Side-chain replacements in a minibinder against an EFTu/EF1A C-terminal domain-containing protein

The target is a translation elongation factor EFTu/EF1A C-terminal domain-containing protein from Bacillota.

Target sequence: MPYLPHIAAKITLLKSDGKGNGRNRPVQSGYRPAHLVKDDYLTTGIHKYYGDVMVQPGDSVMGTITFITPEYYPRTLWIGRVLTIQEGSRVVGYAEVTQIYNDILVKTD

Starting minibinder, the first parent: NEDEILKGLTEEEKKELREETIEDVRAQRKVVVNDVKLLKKVMSKEARKALVYEHLYAIAKNQAMFGLSDKEVDDIVDEEFAKAEKEGEV

Co-folded model of the target and the binder:
């Protein structure tokens, strides 16, 4: 079943630093990590990588993210914003927003 | 030996991967449970529990897909989900 994307992003996965950050293993489309969208608000979203490629630690890929509760953090995103990608409190990557398809998320001045 | 390398991870490596996978699932469990609770108005309790399970499974699968069998992944997720149920999280 297709997910309607909420944003497009340049997604970067970090290599493990041996101190609790990053990942040792790759990910593929369907990965559902947390994203820090404001202050202490972590929210889960579903990744789909263009071409459904495997993303290795240390690599970047273009993809989309579909959030499950976007109505709870309206007007929080803008093109160029970098979100941490997390598993709990552990930072495993970054998503740099390149497009926003779900208008509720667009930060208005 | 070469045959063991071609057949996958050693038992010690599998133990480490299992523990890493459990830690990842446990960490994400809190986030996904809190997030899914916000869907109470539009999603039944059974559907929300299934959604939590799906998210935990996706984390476990991405961590373990090259070293643990599907059954091993299922067992990890089932155990962590059962703990969430006992703790009233789902």
């Amino acid at each position: 079943m297709p997910y309607l994307p909420h944003i497009a992003a340049k997604i970067t996965l970090l290599k493990s630093d041996g101190k609790g950050n990053g990942r040792n293993r790759p990910v593929q489309s369907g990965y559902r990590p947390a994203h820090l969208v404001k202050d202490d608000y972590l929210t889960t979203g579903i990744h789909k990588y263009y071409g459904d490629v495997m993303v290795q630690p240390g690599d970047s890929v273009m993809g989309t993210i579909t959030f499950i509760t976007p109505e709870y953090y309206p007007r929080t995103l803008w093109i160029g914003r970098v979100l941490t990608i997390q598993e709990g409190s552990r930072v495993v990557g970054y998503a740099e927003v390149t497009q926003i398809y779900n208008d509720i998320l667009v930060k208005t001045d | 030996n070469e045959d063991e390398i071609l057949k996958g991870l050693t038992e010690e490596e599998k133990k480490e991967l299992r523990e890493e996978t459990i830690e990842d699932v446990r960490a994400q469990r809190k986030v996904v449970v809190n997030d899914v609770k916000l869907l109470k108005k539009v999603m039944s309790k059974e559907a929300r529990k299934a959604l939590v399970y799906e998210h935990l499974y996706a984390i476990a699968k991405n961590q373990a897909m090259f070293g643990l069998s599907d059954k091993e992944v299922d067992d990890i997720v089932d155990e962590e989900f059962a703990k969430a149920e006992k703790e009233g999280e789902v």

All structures and binding outcomes described here are computed predictions, not measurements.

1. The first mutant changes alanine 27 to histidine, leucine 38 to isoleucine and asparagine 62 to aspartate. Set against the parent, it is predicted to be a far weaker binder. In the parent, Ala27 grazes target Glu87 and Gly88, Leu38 lies against target Tyr41, Thr69 and Tyr72, and Asn62 hydrogen bonds to the backbone of target Gln28. Histidine may crowd its site, and aspartate lacks the amide hydrogen bond donor, but the mutant cannot be placed reliably on the target and the cause stays open.

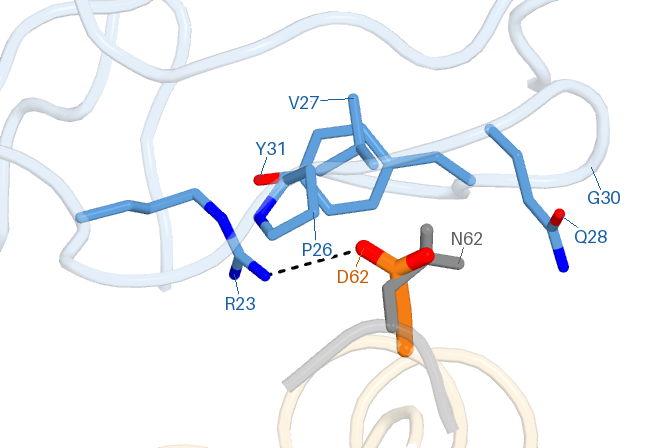
Asparagine 62 to aspartate, with the old side chain gray, the new one orange, and target residues including Val27, Gln28 and Tyr31 blue. Throughout, dashed lines are the polar contacts of just the one model drawn; the text goes by what most predictions agree on, which may be fewer bonds.

2. Changing leucine 38 to lysine, glutamine 63 to phenylalanine and alanine 64 to leucine leaves predicted binding severely impaired. Lys38 gives up target Thr69, Phe63 trades a hydrogen bond to target Arg23 for packing against target Arg25, and position 64 makes no lasting contact in either form. Nearby, binder Ile59 loses target Tyr31 and binder Asn62 loses target Arg23 and Val27, suggesting that the end of the second helix sits less well.

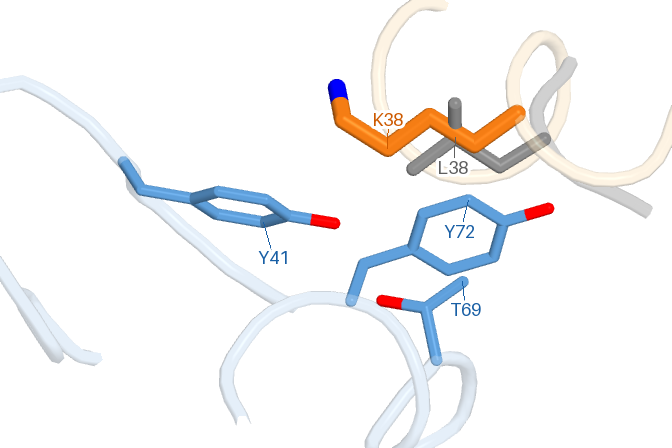
Leucine 38 to lysine beside target Tyr41, Thr69 and Tyr72.

3. According to the model, leucine 38 to lysine alone probably leaves recognition of the target intact. Lysine loses target Thr69 but still rests against target Tyr41 and Tyr72 and keeps the backbone hydrogen bond to the latter, so its methylene chain apparently stands in for leucine. The previous loss therefore seems to involve position 63, position 64 or both. The parent retains Leu38.

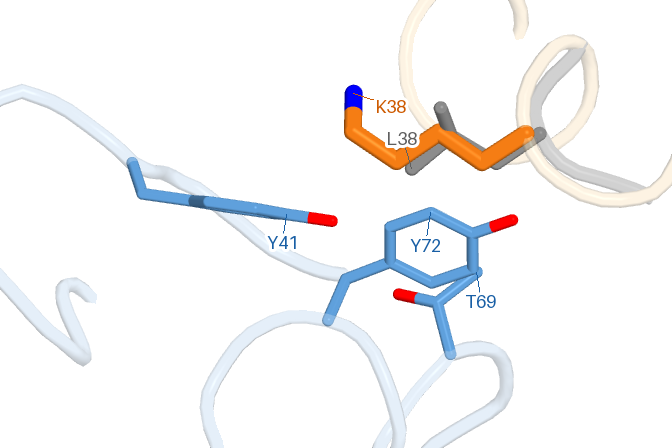
The single replacement leucine 38 to lysine, with target Tyr41, Thr69 and Tyr72.

4. For glutamate 20 to valine with methionine 65 to leucine, predicted affinity is down. Valine cannot keep the salt bridge from Glu20 to target Arg25. In the loop after the second helix, Leu65 retains target Pro26, Gln28 and Met54 and gains a backbone hydrogen bond to target Arg25, but no longer reaches target Val27. Either the missing charge or the shorter, branched loop residue could be responsible.

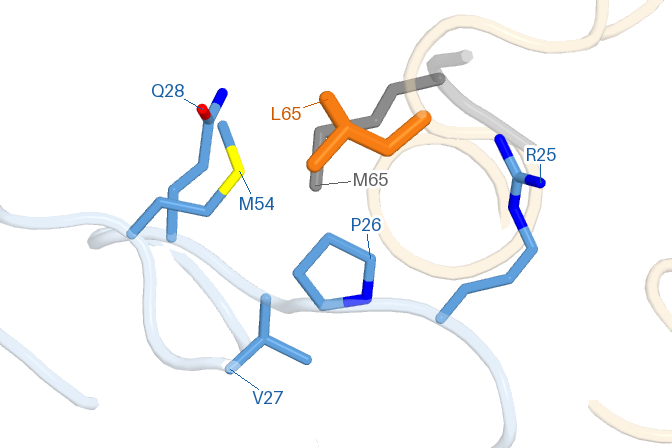
Methionine 65 to leucine among target Arg25, Pro26, Val27, Gln28 and Met54.

5. Aspartate 35 to lysine is expected to weaken the complex greatly. From the first helix, Asp35 hydrogen bonds to target Thr43 and Thr69 and to the backbone of target Thr44, while lying against target Ile68. No dependable bound arrangement emerges for the mutant. A site offering hydroxyl and backbone donors suits a compact carboxylate, and a long, positive side chain presumably cannot satisfy it.

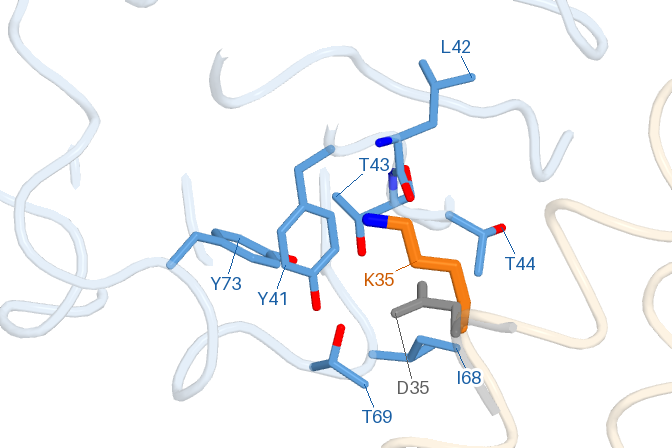
Aspartate 35 to lysine, superimposed on the parent's pose, near target Thr43, Thr44, Ile68 and Thr69.

6. The mutant combining aspartate 24 to alanine, valine 31 to leucine and alanine 58 to leucine is modelled as a weaker binder than the parent. Ala24 escapes the like charge of target Glu87 but forfeits a salt bridge to target Arg90. Leu31 keeps target Leu42 and loses target Ala34. Leu58 still meets target Arg32, although binder Glu54 loses its salt bridge to that arginine. Binder Asp35 and His55 also shed some packing, so the larger side chains may shift the fit, though no replacement is isolated.

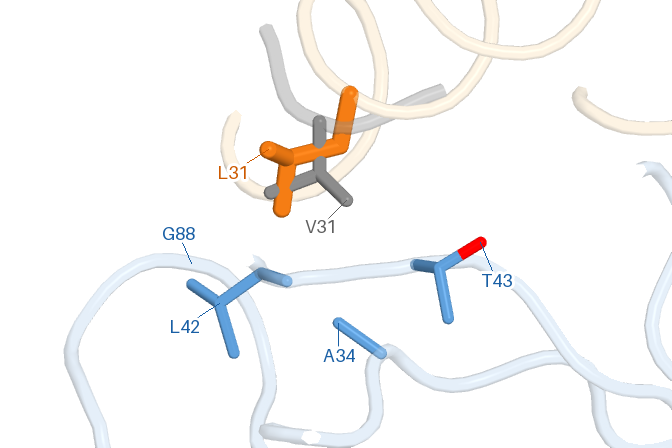
Valine 31 to leucine with target Ala34, Leu42, Thr43 and Gly88.

7. With aspartate 24 to lysine, alanine 58 to tyrosine and asparagine 62 to lysine, computed binding is impaired. Lys24 pairs with target Glu87 but sits near target Arg23 and Arg90, whose repulsion may offset the new salt bridge. Tyr58 stays against target Arg32. Lys62 moves its hydrogen bond from the backbone of target Gln28 to that of Ser29 and lets go of target Val27, while binder Gln63 loses its bond to target Arg23.

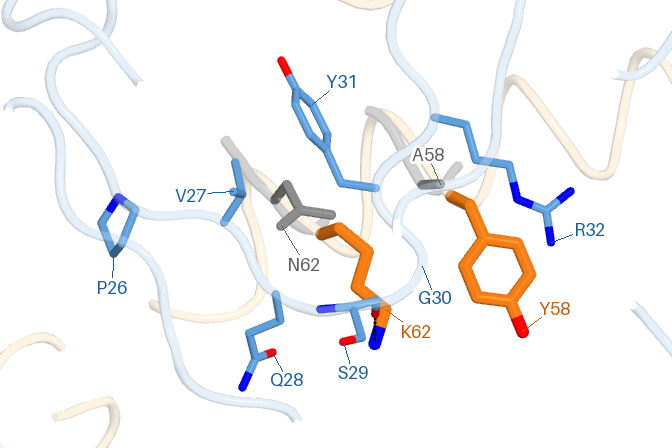
Asparagine 62 to lysine and alanine 58 to tyrosine along target Pro26 to Arg32.

8. In the model, leucine 17 to tyrosine with glutamine 28 to valine probably impairs recognition. Tyr17 lies against target Arg25 as leucine does. Binder Gln28 hydrogen bonds to the backbone of target Arg32 and contacts target Pro33, whereas Val28 only skims that arginine, to which binder His55 also loses its hydrogen bond. Valine may be too short here, although an effect of the tyrosine cannot be excluded.

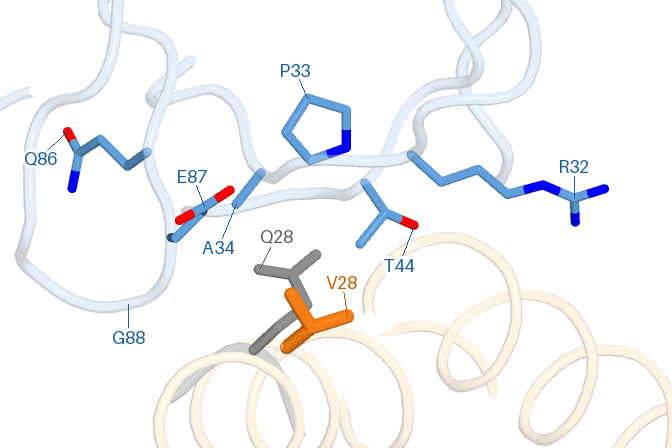
Glutamine 28 to valine facing target Arg32, Pro33, Ala34 and Glu87.

9. Leucine 38 to phenylalanine lowers the predicted affinity. The ring keeps target Tyr41 and Tyr72 and loses target Thr69, just as the tolerated lysine does, so the local contacts do not explain the difference. Farther away, binder Glu20 loses its salt bridge to target Arg25 and binder His55 its hydrogen bond to target Arg32, perhaps because the rigid ring alters how the binder is seated.

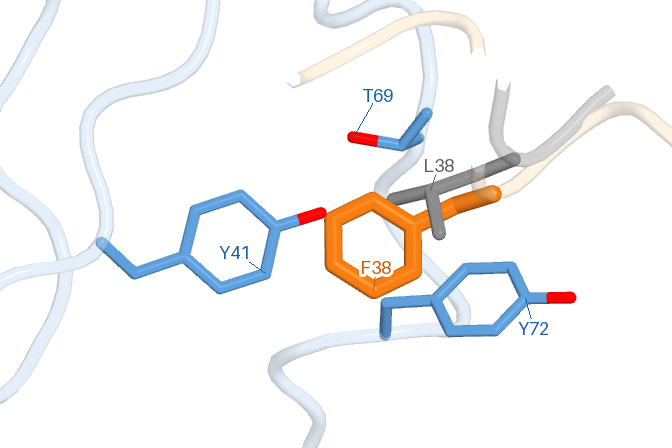
Leucine 38 to phenylalanine beside target Tyr41, Thr69 and Tyr72.

10. Glutamine 28 to methionine is expected to strengthen the complex, and this mutant becomes the parent. Met28 gives up the hydrogen bond to the backbone of target Arg32, but extends its packing from target Pro33 to Ala34 and Glu87. A long, flexible, nonpolar side chain apparently gains more by covering this surface than glutamine does by bonding to it, a reading consistent with the poor reach of valine.

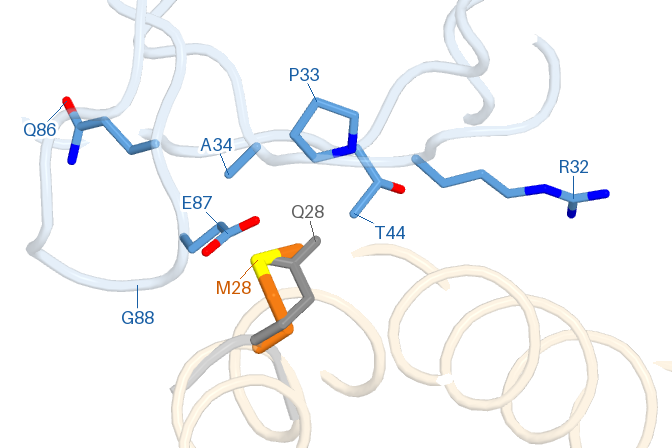
Glutamine 28 to methionine facing target Arg32, Pro33, Ala34 and Glu87.

11. The mutant carrying asparagine 1 to glycine and asparagine 62 to methionine is predicted to be a stronger binder than its parent, and both replacements are carried forward. Position 1 has no persistent target contact before or after. Met62 loses the hydrogen bond to the backbone of target Gln28, but lies across target Val27, Gln28, Gly30 and Tyr31 and makes a backbone hydrogen bond to target Arg23. Broader coverage of this loop is a plausible explanation, though the methionine is not tested alone.

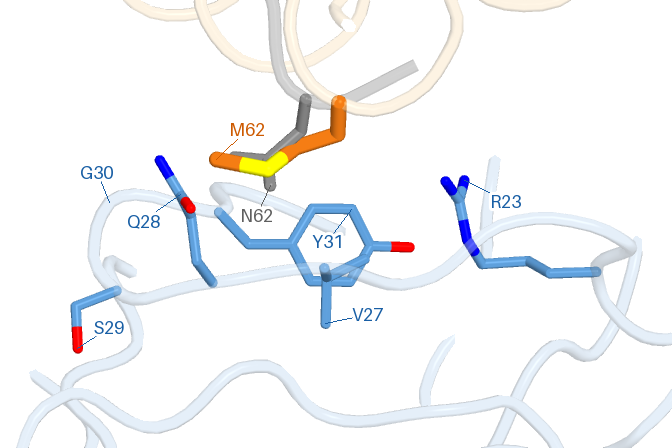
Asparagine 62 to methionine with target Arg23 and Val27 to Tyr31.

12. Leucine 38 to proline with histidine 55 to asparagine leaves modelled binding heavily impaired. Pro38 keeps target Tyr72 but loses target Thr69, against which binder Asp35 also stops packing. Asn55 preserves the hydrogen bond to target Arg32 but lacks the ring that rested on target Arg32 and Thr44. Both helices thus lose contact, and either could contribute.

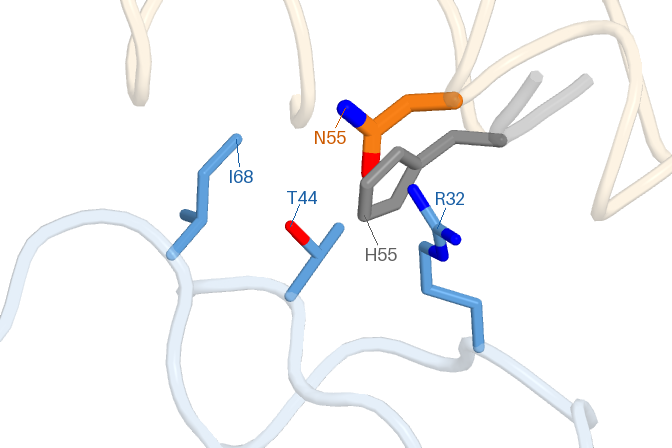
Histidine 55 to asparagine near target Arg32, Thr44 and Ile68.

13. By the model's estimate, leucine 38 to proline alone probably impairs recognition severely. Again, binder residues 35 and 38 both lose their packing against target Thr69. Proline lacks the amide hydrogen a helix needs and may distort the turn carrying Asp35, which would explain why lysine is tolerated here and proline is not. Since proline suffices for a large loss, the effect of Asn55 remains unknown.

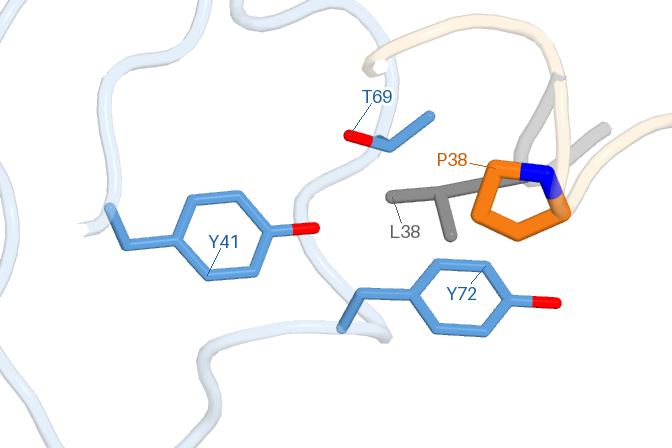
Leucine 38 to proline beside target Tyr41, Thr69 and Tyr72.

14. For glutamate 20 to aspartate with valine 36 to alanine, predicted affinity is essentially flat, and the parent is kept. The shorter Asp20 still forms the salt bridge to target Arg25, and Ala36 gives up only a glancing contact with target Ile68. Neither position appears to depend much on side-chain length.

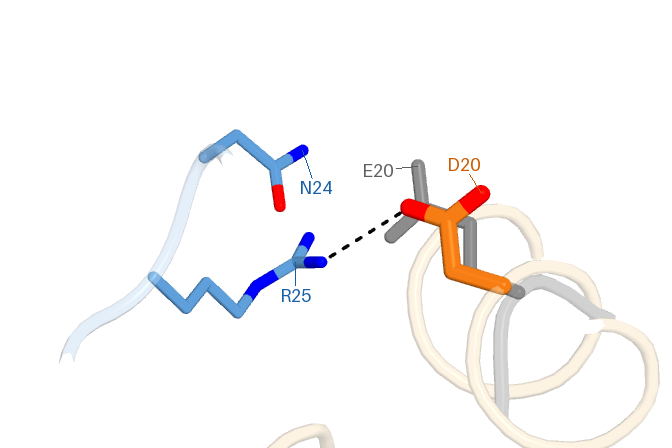
Glutamate 20 to aspartate with target Asn24 and Arg25.

15. Together, isoleucine 5 to phenylalanine, valine 32 to leucine and leucine 51 to phenylalanine are expected to strengthen the complex, and all pass into the new parent. Position 5 still makes no lasting contact. Leu32 and Phe51 turn marginal contacts into packing against target Thr44 and Ile68, respectively. Binder Asp35 gains a hydrogen bond to target Tyr41 and binder Gln63 one to target Arg23, although binder Met28 leaves target Pro33 and Ala34 and binder Glu54 loses its salt bridge to target Arg32. The larger side chains may fill spare room, but their contributions cannot be separated.

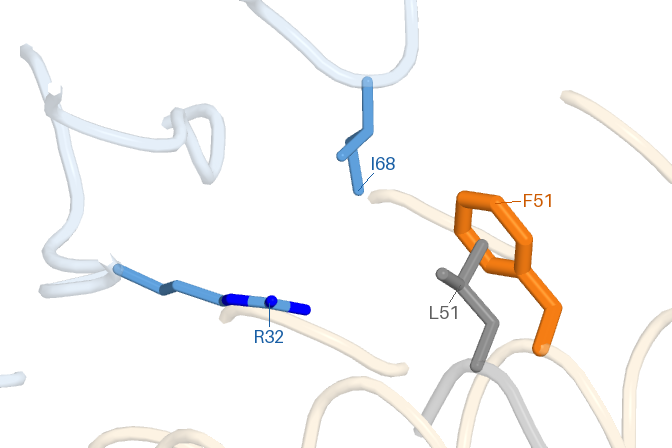
Leucine 51 to phenylalanine with target Arg32 and Ile68.

16. Compared with this parent, the mutant with leucine 38 to proline and methionine 62 to asparagine is computed to be a much weaker binder. Pro38 loses target Tyr41 and the backbone hydrogen bond to target Tyr72, while binder Asp35 loses its bond to target Tyr41 and its packing against target Thr69. Asn62 recovers the hydrogen bond to the backbone of target Gln28 but packs only against target Tyr31. Proline's earlier behaviour could account for the result, leaving the cost of the reversion uncertain.

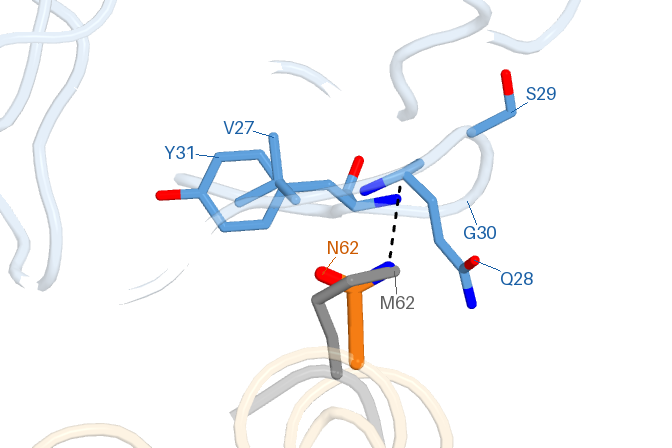
Methionine 62 to asparagine along target Val27 to Tyr31.

17. With methionine 62 to isoleucine and methionine 65 to phenylalanine, predicted binding is greatly impaired. Both methionines lie against target Val27 and Gln28, and neither successor does: Ile62 keeps only target Gly30 and Tyr31, and Phe65 meets target Met54 instead. Branched or rigid side chains probably follow this target loop less closely than methionine, although the two replacements are not separated.

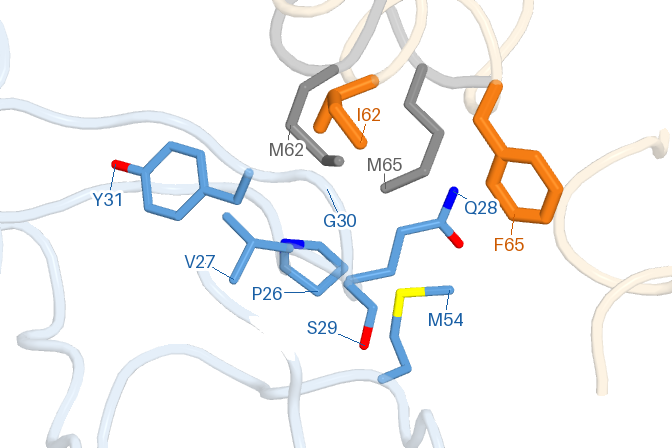
Methionine 62 to isoleucine and methionine 65 to phenylalanine, with target Pro26 to Tyr31 and Met54.

The best design overall is mutant 15, which has a confidently modelled interface and is predicted to bind far better than the start. It carries asparagine 1 to glycine, isoleucine 5 to phenylalanine, glutamine 28 to methionine, valine 32 to leucine, leucine 51 to phenylalanine and asparagine 62 to methionine.

Final sequence: GEDEFLKGLTEEEKKELREETIEDVRAMRKVLVNDVKLLKKVMSKEARKAFVYEHLYAIAKMQAMFGLSDKEVDDIVDEEFAKAEKEGEV

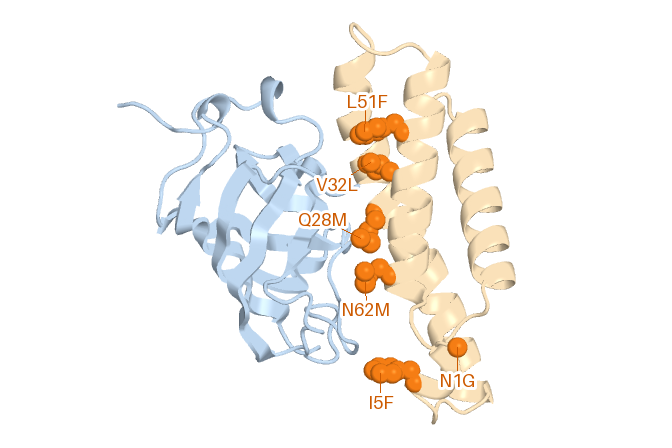
The final complex, with the target pale blue, the binder pale orange and side chains that differ from the start as orange spheres.

For this target, the predictions favor a first helix anchored by a short acidic residue, Asp35, among target Tyr41, Thr43, Thr44 and Thr69, with a helix-compatible leucine or lysine at binder position 38 against target Tyr41 and Tyr72. They favor long, flexible, nonpolar side chains at binder position 28, near target Glu87, and at positions 62 and 65 along the target loop from Val27 to Tyr31. Larger hydrophobic residues at binder positions 32 and 51 accompany a further predicted gain, though among the gains only Met28 is established on its own. Evidence from combined replacements also supports keeping the binder's acidic residues at 20 and 24, Gln63 near target Arg23, and the small Val31 and Ala58. The clearest things to avoid in the binder are lysine at 35 and proline at 38, followed by phenylalanine at 38 and, less certainly, valine at 28, charge or branching at 62, and leucine or phenylalanine at 65.